# Reading a minibinder interface, mutation by mutation

The starting design is a 79-residue minibinder with three helices, two of which lie against a carrier domain-containing protein from Actinomycetes. All structures and binding effects described here are computed, not measured.

Target sequence, possibly one domain of the protein: MGADNKARIREFVLDNIAETELADSDDIFERGLVRSMFVMQLVVFVEQEFGVQVTGDDLQFDHFRSVDRVDELVARKLAAV

Starting binder: SRSKEELEDIRIAFRFMGERFVELLRKEENLSPEEIVEELKDWAEDFAKSLGEIYPDSYDEWLKVIQEELERMIEEILQ

Modelled complex:
Amino acid sequence: MGADNKARIREFVLDNIAETELADSDDIFERGLVRSMFVMQLVVFVEQEFGVQVTGDDLQFDHFRSVDRVDELVARKLAAV
Amino acid sequence: SRSKEELEDIRIAFRFMGERFVELLRKEENLSPEEIVEELKDWAEDFAKSLGEIYPDSYDEWLKVIQEELERMIEEILQ
Repeated sequence: MGADNKARIREFVLDNIAETELADSDDIFERGLVRSMFVMQLVVFVEQEFGVQVTGDDLQFDHFRSVDRVDELVARKLAAV
Repeated sequence: SRSKEELEDIRIAFRFMGERFVELLRKEENLSPEEIVEELKDWAEDFAKSLGEIYPDSYDEWLKVIQEELERMIEEILQ
């Protein structure tokens, strides 16, 4: 279940970059794999895909910098439900 | 240094996330406009810290952009 969620996040990120390889820990903004505006698509994706609200302190780049970071955010939001 | 396009991307992302932050505060809290402004300023400080880790070499450039956008948002809230 958790591994399935991370795979869905990884697939979304890979579909939006030109690269075919990406480590889950790779910083997609610092490495320039995406423009900073991509964070907006990640927020919408997380809310729609997992049925959670991205609220308060979640609205920070730190939570979207890698597949690992997004998976951590999703796990926290789902656990709080 | 950052290109004009990259600085604009940062401004747009800041506005997007900041507006959502304010929107959620208004829906889920009974805050005065002044209290919302204080929460937004705290949020913006953390936003800038995050960007400092991602784009350290252009700190002065994007920080100016963020500060200008923050001031616009504050004016809108207190209007």

On binder helix 1, I12, F16 and M17 cover a hydrophobic patch that includes target M37, V39, M40, V43 and L59. Salt bridges flank it, joining binder E5 and D9 to target R35, and binder R20 to target E47. On helix 2, binder W43 meets target L59 and Q60, while binder F47, L51 and I54 gather around target F61.

Each candidate is compared with the parent sequence, the best design up to that point. Mutations always refer to the binder.

## Candidate 1: F16→R

With F16→R applied, predicted binding is greatly reduced. The phenylalanine on helix 1 rests against target M40 and V43, whereas the arginine variant cannot be placed reliably. This nonpolar surface probably offers nothing to compensate a buried charge.

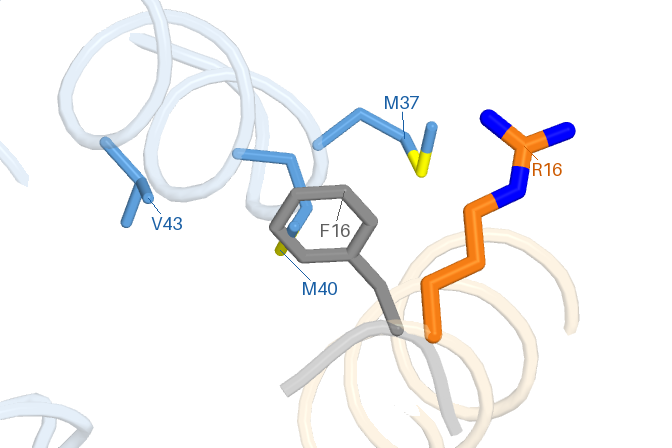
F16→R beside target M37, M40 and V43, with the old side chain gray, the new one orange and target residues blue. Each close-up shows one of several predicted models, with close polar atoms joined by dashes; some don't hold up in repeat predictions, and the text doesn't count them.

## Candidate 2: I12→E + E23→A + K49→R

These mutations sharply weaken modelled binding, and no dependable pose emerges. Of the original residues, only I12 has steady partners, target M37 and M40. A carboxylate against those methionines is the likeliest culprit, although it is not tested alone.

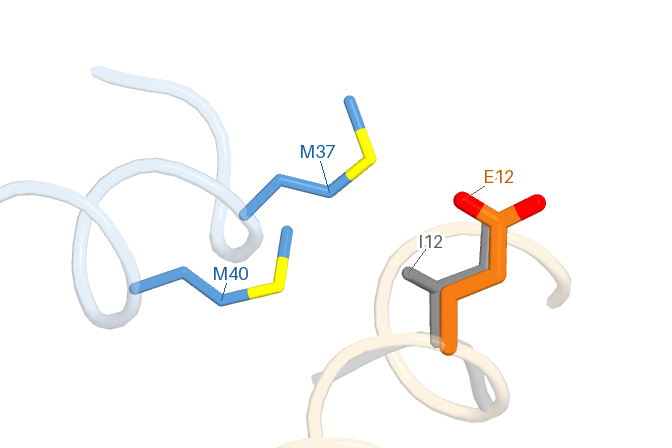
I12→E near target M37 and M40, with the variant overlaid on the parent's pose.

## Candidate 3: E28→L + S50→Q + E53→G

This combination is expected to bind far more poorly than the parent sequence. Its placement is uncertain. Beforehand, binder E28 grazes target Q53, binder S50 touches target D62, and binder E53 pairs with target R65. Glycine cannot make that salt bridge and may also loosen helix 2.

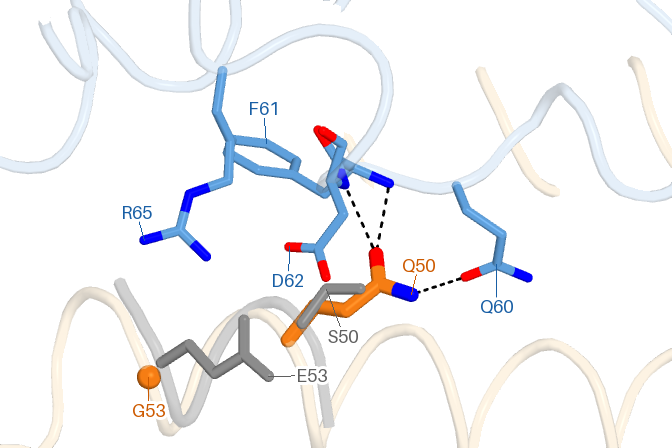
S50→Q + E53→G beside target Q60, F61, D62 and R65.

## Candidate 4: L51→M

In the computation, L51→M is predicted to strengthen binding, and it enters the parent sequence. Both side chains reach from helix 2 to target F61, so the contacts do not explain the gain. Flexible, unbranched methionine may simply fit the ring better.

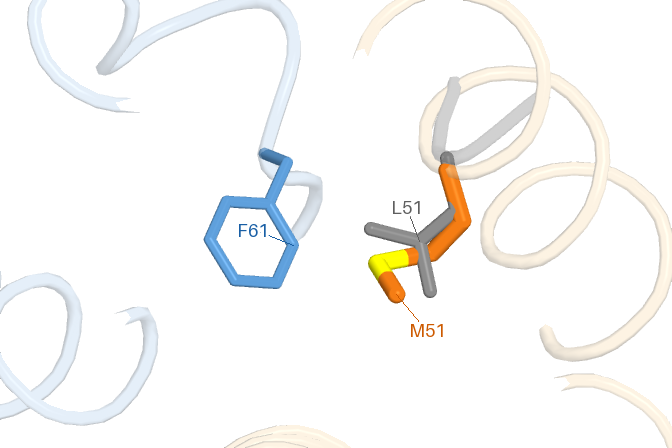
L51→M beside target F61.

## Candidate 5: R20→K + F21→Y + E71→N

With these mutations, computed binding drops steeply and the pose becomes unreliable. In the parent sequence, R20 engages target E47 and L59, F21 lies on target G56, and E71 on helix 3 has no steady partner. Lysine's shorter reach or tyrosine's added hydroxyl could disturb the fit, but their effects cannot be separated here.

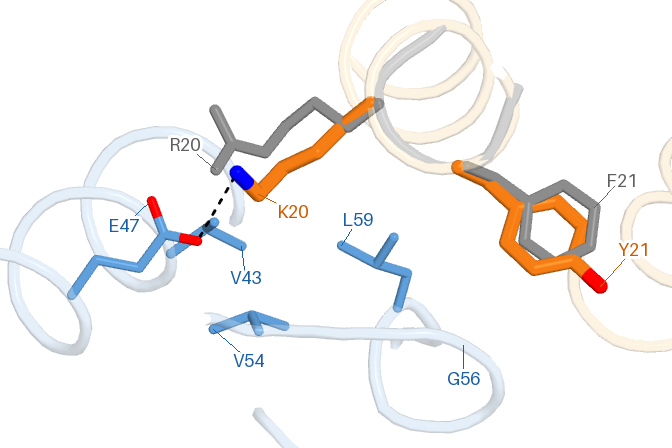
R20→K + F21→Y among target V43, E47, V54, G56 and L59.

## Candidate 6: F47→T

F47→T greatly weakens predicted binding, leaving no convincing arrangement of the two proteins. Binder F47 contacts target F61 and makes a backbone hydrogen bond to target Q60. Small, β-branched threonine presumably cannot replace the aromatic packing, and it is also less favorable in a helix.

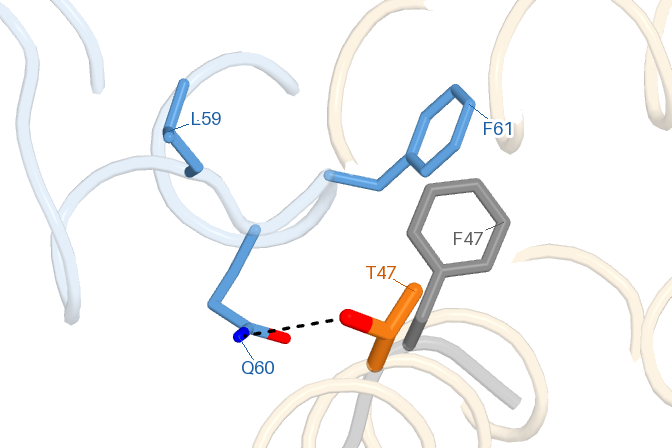
F47→T beside target L59, Q60 and F61.

## Candidate 7: D46→K

D46→K is expected to give a better binder, and it is carried forward. The aspartate on helix 2 only brushes target Q60, while lysine forms a salt bridge with target D57. Replacing a negative charge near this acidic residue plausibly accounts for the gain.

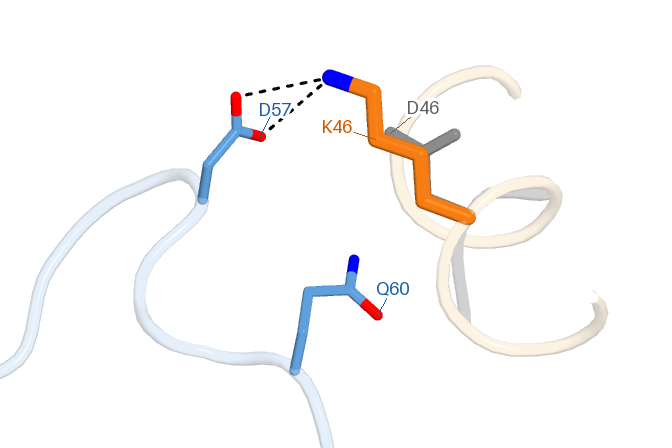
D46→K beside target D57 and Q60.

## Candidate 8: I12→L + M17→L + R20→K

The calculation predicts stronger binding for this helix 1 trio, and all three are kept. Binder L12 only skims target M40, and binder L17 retains target V39 and L59 but gives up target Q60 and F64. Binder K20 preserves the bridge to target E47 and adds contact with target V43. No single mutation can claim the gain, but lysine at 20 is evidently acceptable in this setting.

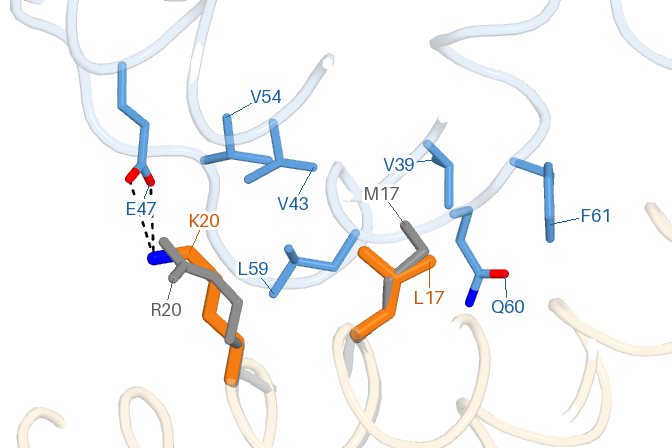
M17→L + R20→K among target residues including V39, V43, E47 and L59.

## Candidate 9: L17→F + F21→Y + E53→R

With this set applied, modelled binding is much reduced. Binder F17 and Y21 touch more of the target, and binder R53 pairs with target D62 but sits near the like-charged target R65. Meanwhile, binder E5 loses target R35 and binder A13 loses target F61. The bulkier residues may gain local contacts at the expense of the overall fit.

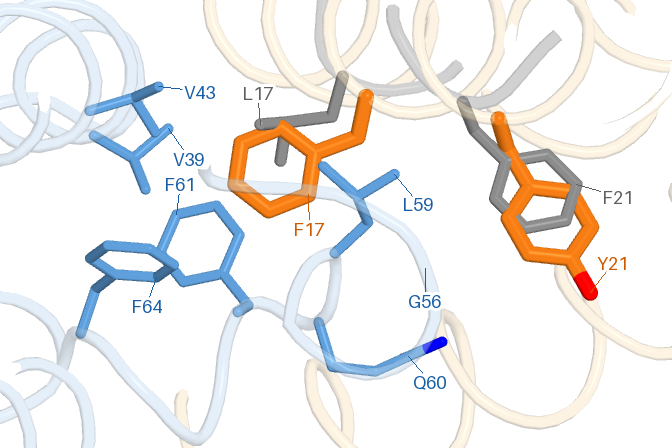
L17→F + F21→Y among target residues including V39, G56, L59 and F64.

## Candidate 10: L24→G

L24→G strengthens predicted binding and joins the parent sequence. Leucine, late in helix 1, touches target T55, whereas glycine has no lasting contact. The contacts leave this gain unexplained, though removing bulk might let neighboring residues settle better.

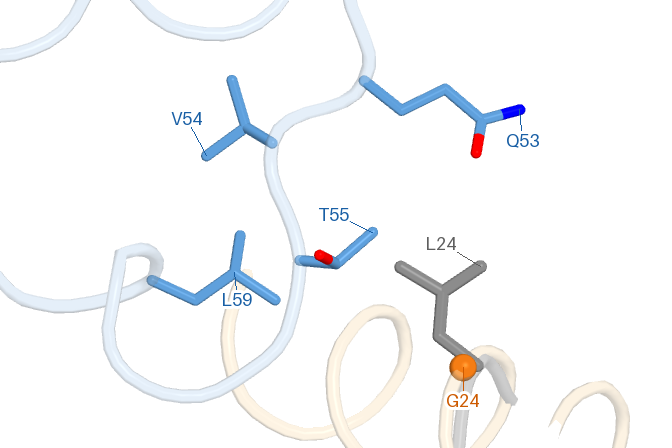
L24→G near target Q53, V54, T55 and L59.

## Candidate 11: W43→Q

W43→Q is expected to bind on par with the parent sequence, which stays unchanged. Tryptophan's packing and hydrogen bonds with target L59 and Q60 give way to a hydrogen bond with target D57. Binder K46 and S50 gain contacts with target Q60 and F61, respectively, while several others lapse, so the changes may roughly cancel.

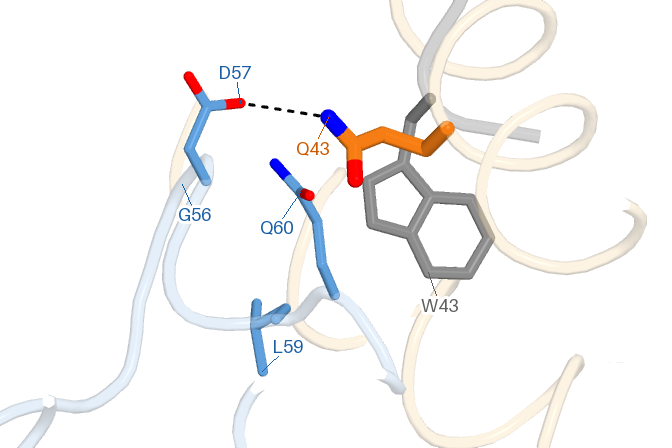
W43→Q beside target G56, D57, L59 and Q60.

## Candidate 12: D9→E + I10→L + L17→A

Computation predicts much weaker binding for these mutations. Binder position 9 keeps target R35 and M37, and position 10 still grazes target S36. Binder A17, however, loses target V39 and scarcely reaches target L59. An underfilled hydrophobic patch is a reasonable explanation.

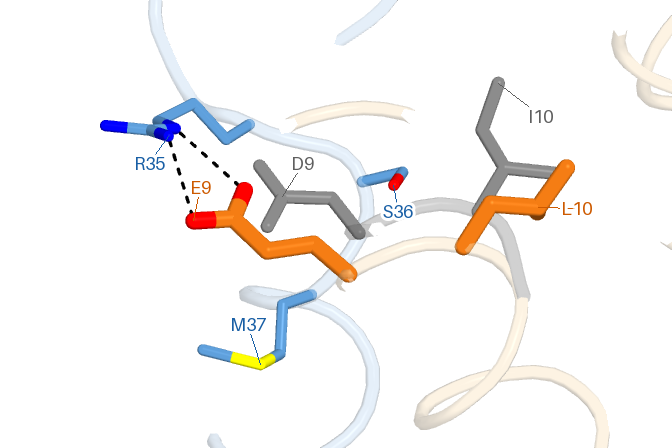
D9→E + I10→L beside target R35, S36 and M37.

## Candidate 13: K20→A + K46→R + F47→S

With these three in place, predicted binding falls sharply. Binder R46 maintains the bridge to target D57, but binder A20 loses target E47 and V43. Binder S47 keeps its backbone hydrogen bond while losing target F61. As with F47→T, the missing ring probably hurts, here perhaps compounded by the lost salt bridge.

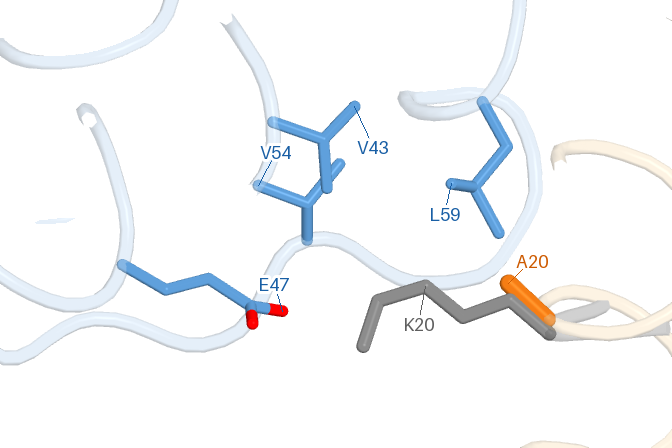
K20→A beside target V43, E47, V54 and L59.

## Candidate 14: L17→M + K27→A + K46→G

This set leaves computed binding about the same and is not adopted. Binder M17 extends to target L59, Q60 and F64, position 27 remains out of steady contact, and binder G46 loses the bridge to target D57. Added packing may offset that loss, or removing aspartate from position 46 may have mattered more than forming the bridge.

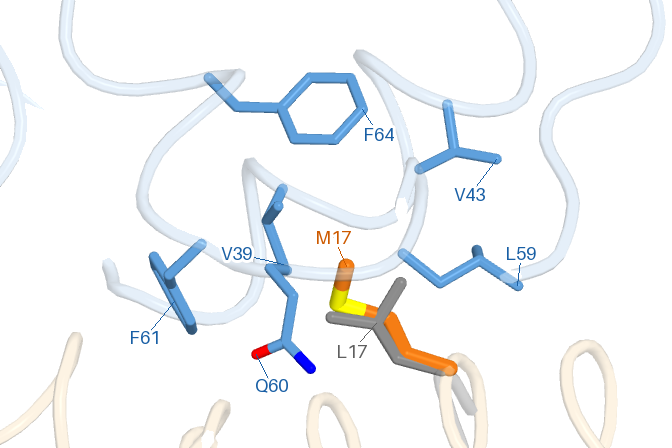
L17→M among target residues including V39, L59, Q60 and F64.

## Candidate 15: R2→M + D42→G + W43→Q

Together these mutations make a better predicted binder, which becomes the parent sequence. Binder positions 2, in a loop, and 42, on helix 2, lack steady target contacts before and after. Binder Q43 touches the target only lightly, while binder L17 and S50 gain contact with target F61. Since W43→Q alone is neutral, the gain seems to need at least one companion mutation, for reasons the contacts do not reveal.

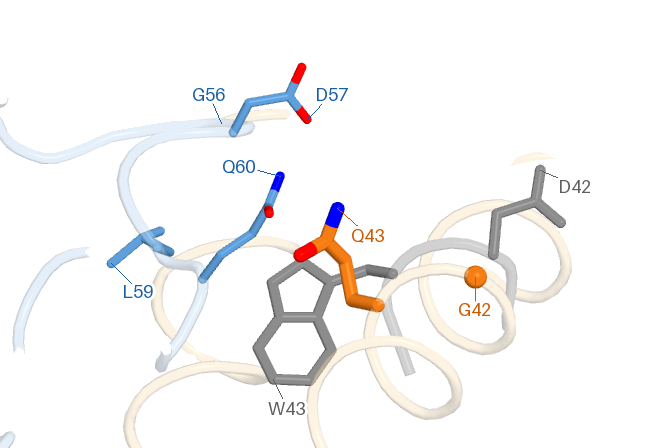
W43→Q + D42→G near target G56, D57, L59 and Q60.

## Candidate 16: M51→I

In the model, M51→I is predicted to weaken binding severely. Isoleucine loses target F61 and only brushes target V34, and contacts along binder helix 1 shift too. Branching near the backbone probably keeps it from reaching the ring as methionine does, so hydrophobicity alone appears insufficient.

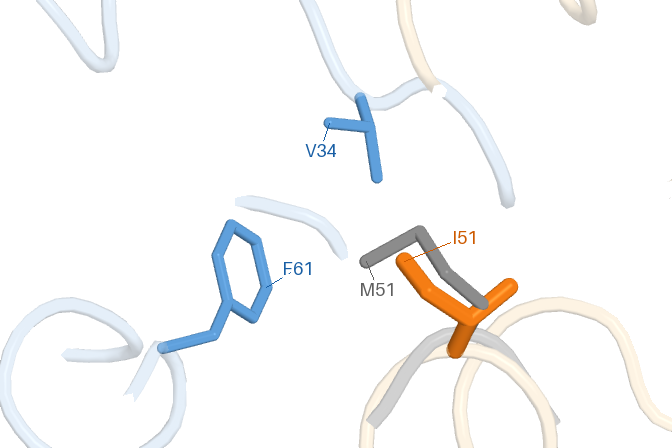
M51→I beside target V34 and F61.

## Candidate 17: F21→Q + M51→L + E53→R

With this combination applied, binding is expected to be far weaker. Binder Q21 loses target G56, and binder L51 has no steady hold on target F61. Binder R53 again trades a bridge to target R65 for one to target D62, bringing positive charges together. Any of the three could contribute.

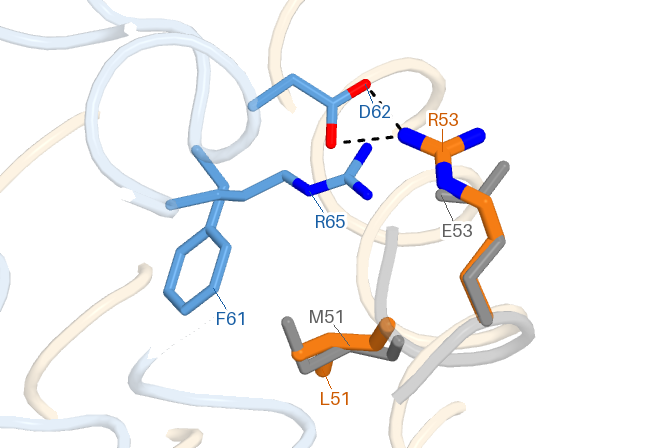
E53→R + M51→L beside target F61, D62 and R65.

## Candidate 18: E5→G + I10→A + L17→D

These mutations weaken modelled binding drastically and change the pose. Binder E5 and I10 make only glancing contacts beforehand, but L17 nestles among target V39, L59 and F61. Binder D17 instead hydrogen-bonds to the backbone of target F38, V39 and M40, suggesting that its need for polar partners drives the rearrangement.

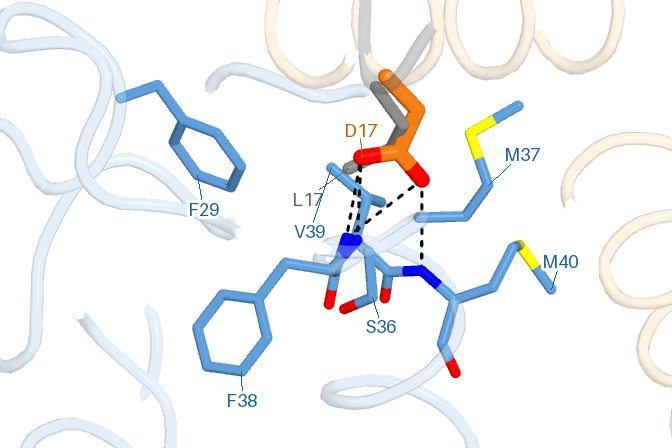
L17→D near target M37, F38, V39 and M40, with the old binder overlaid on the new pose.

## Candidate 19: D9→Y + F16→L + L17→I

This candidate is predicted to be a much poorer binder, with no trustworthy pose. Tyrosine removes the charge that pairs with target R35, leucine shrinks the cover over target M40 and V43, and isoleucine alters the shape facing target V39. Their separate costs are unknown.

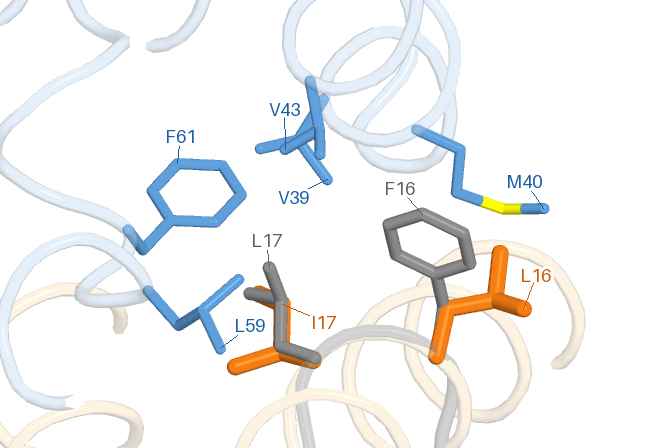
L17→I + F16→L near target V39, M40, V43, L59 and F61, with the variant overlaid on the parent's pose.

## The final design and what this target wants

Candidate 15 is the overall best, with a confidently modelled interface and far better predicted binding than the start. It carries R2→M + I12→L + M17→L + R20→K + L24→G + D42→G + W43→Q + D46→K + L51→M.

Final binder: SMSKEELEDIRLAFRFLGEKFVEGLRKEENLSPEEIVEELKGQAEKFAKSMGEIYPDSYDEWLKVIQEELERMIEEILQ

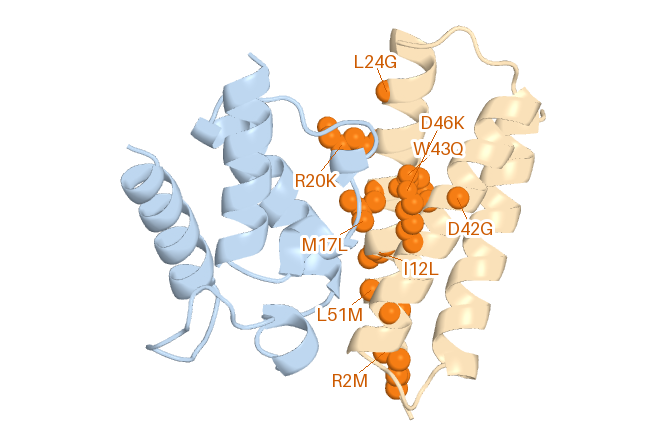
The final complex, with the target pale blue, the binder pale orange and side chains that differ from the start as orange spheres.

The predictions favor two adjoining hydrophobic clusters. On binder helix 1, phenylalanine at 16 covers target M40 and V43, while leucine or methionine at 17 meets target V39 and L59. On helix 2, phenylalanine at 47 and methionine at 51 surround target F61, joined by binder S50 and I54. Single mutations support the choices at 16, 47 and 51; the evidence at 17 comes only from combinations.

Around this core, the favored designs match charges, pairing binder D9 with target R35, binder K20 with target E47, and binder E53 with target R65. They also keep binder F21 against target G56. Lysine is preferred to aspartate at binder position 46, although its salt bridge is absent from the final model. Binder positions 24 and 43 do not need large hydrophobic side chains.

The predictions argue most directly against arginine at binder position 16, threonine at 47 and isoleucine at 51. More tentatively, because other mutations accompany them, they disfavor acidic residues at 12 or 17, alanine or phenylalanine at 17, added polarity at 21, and losing the matched charges at 9, 20 and 53.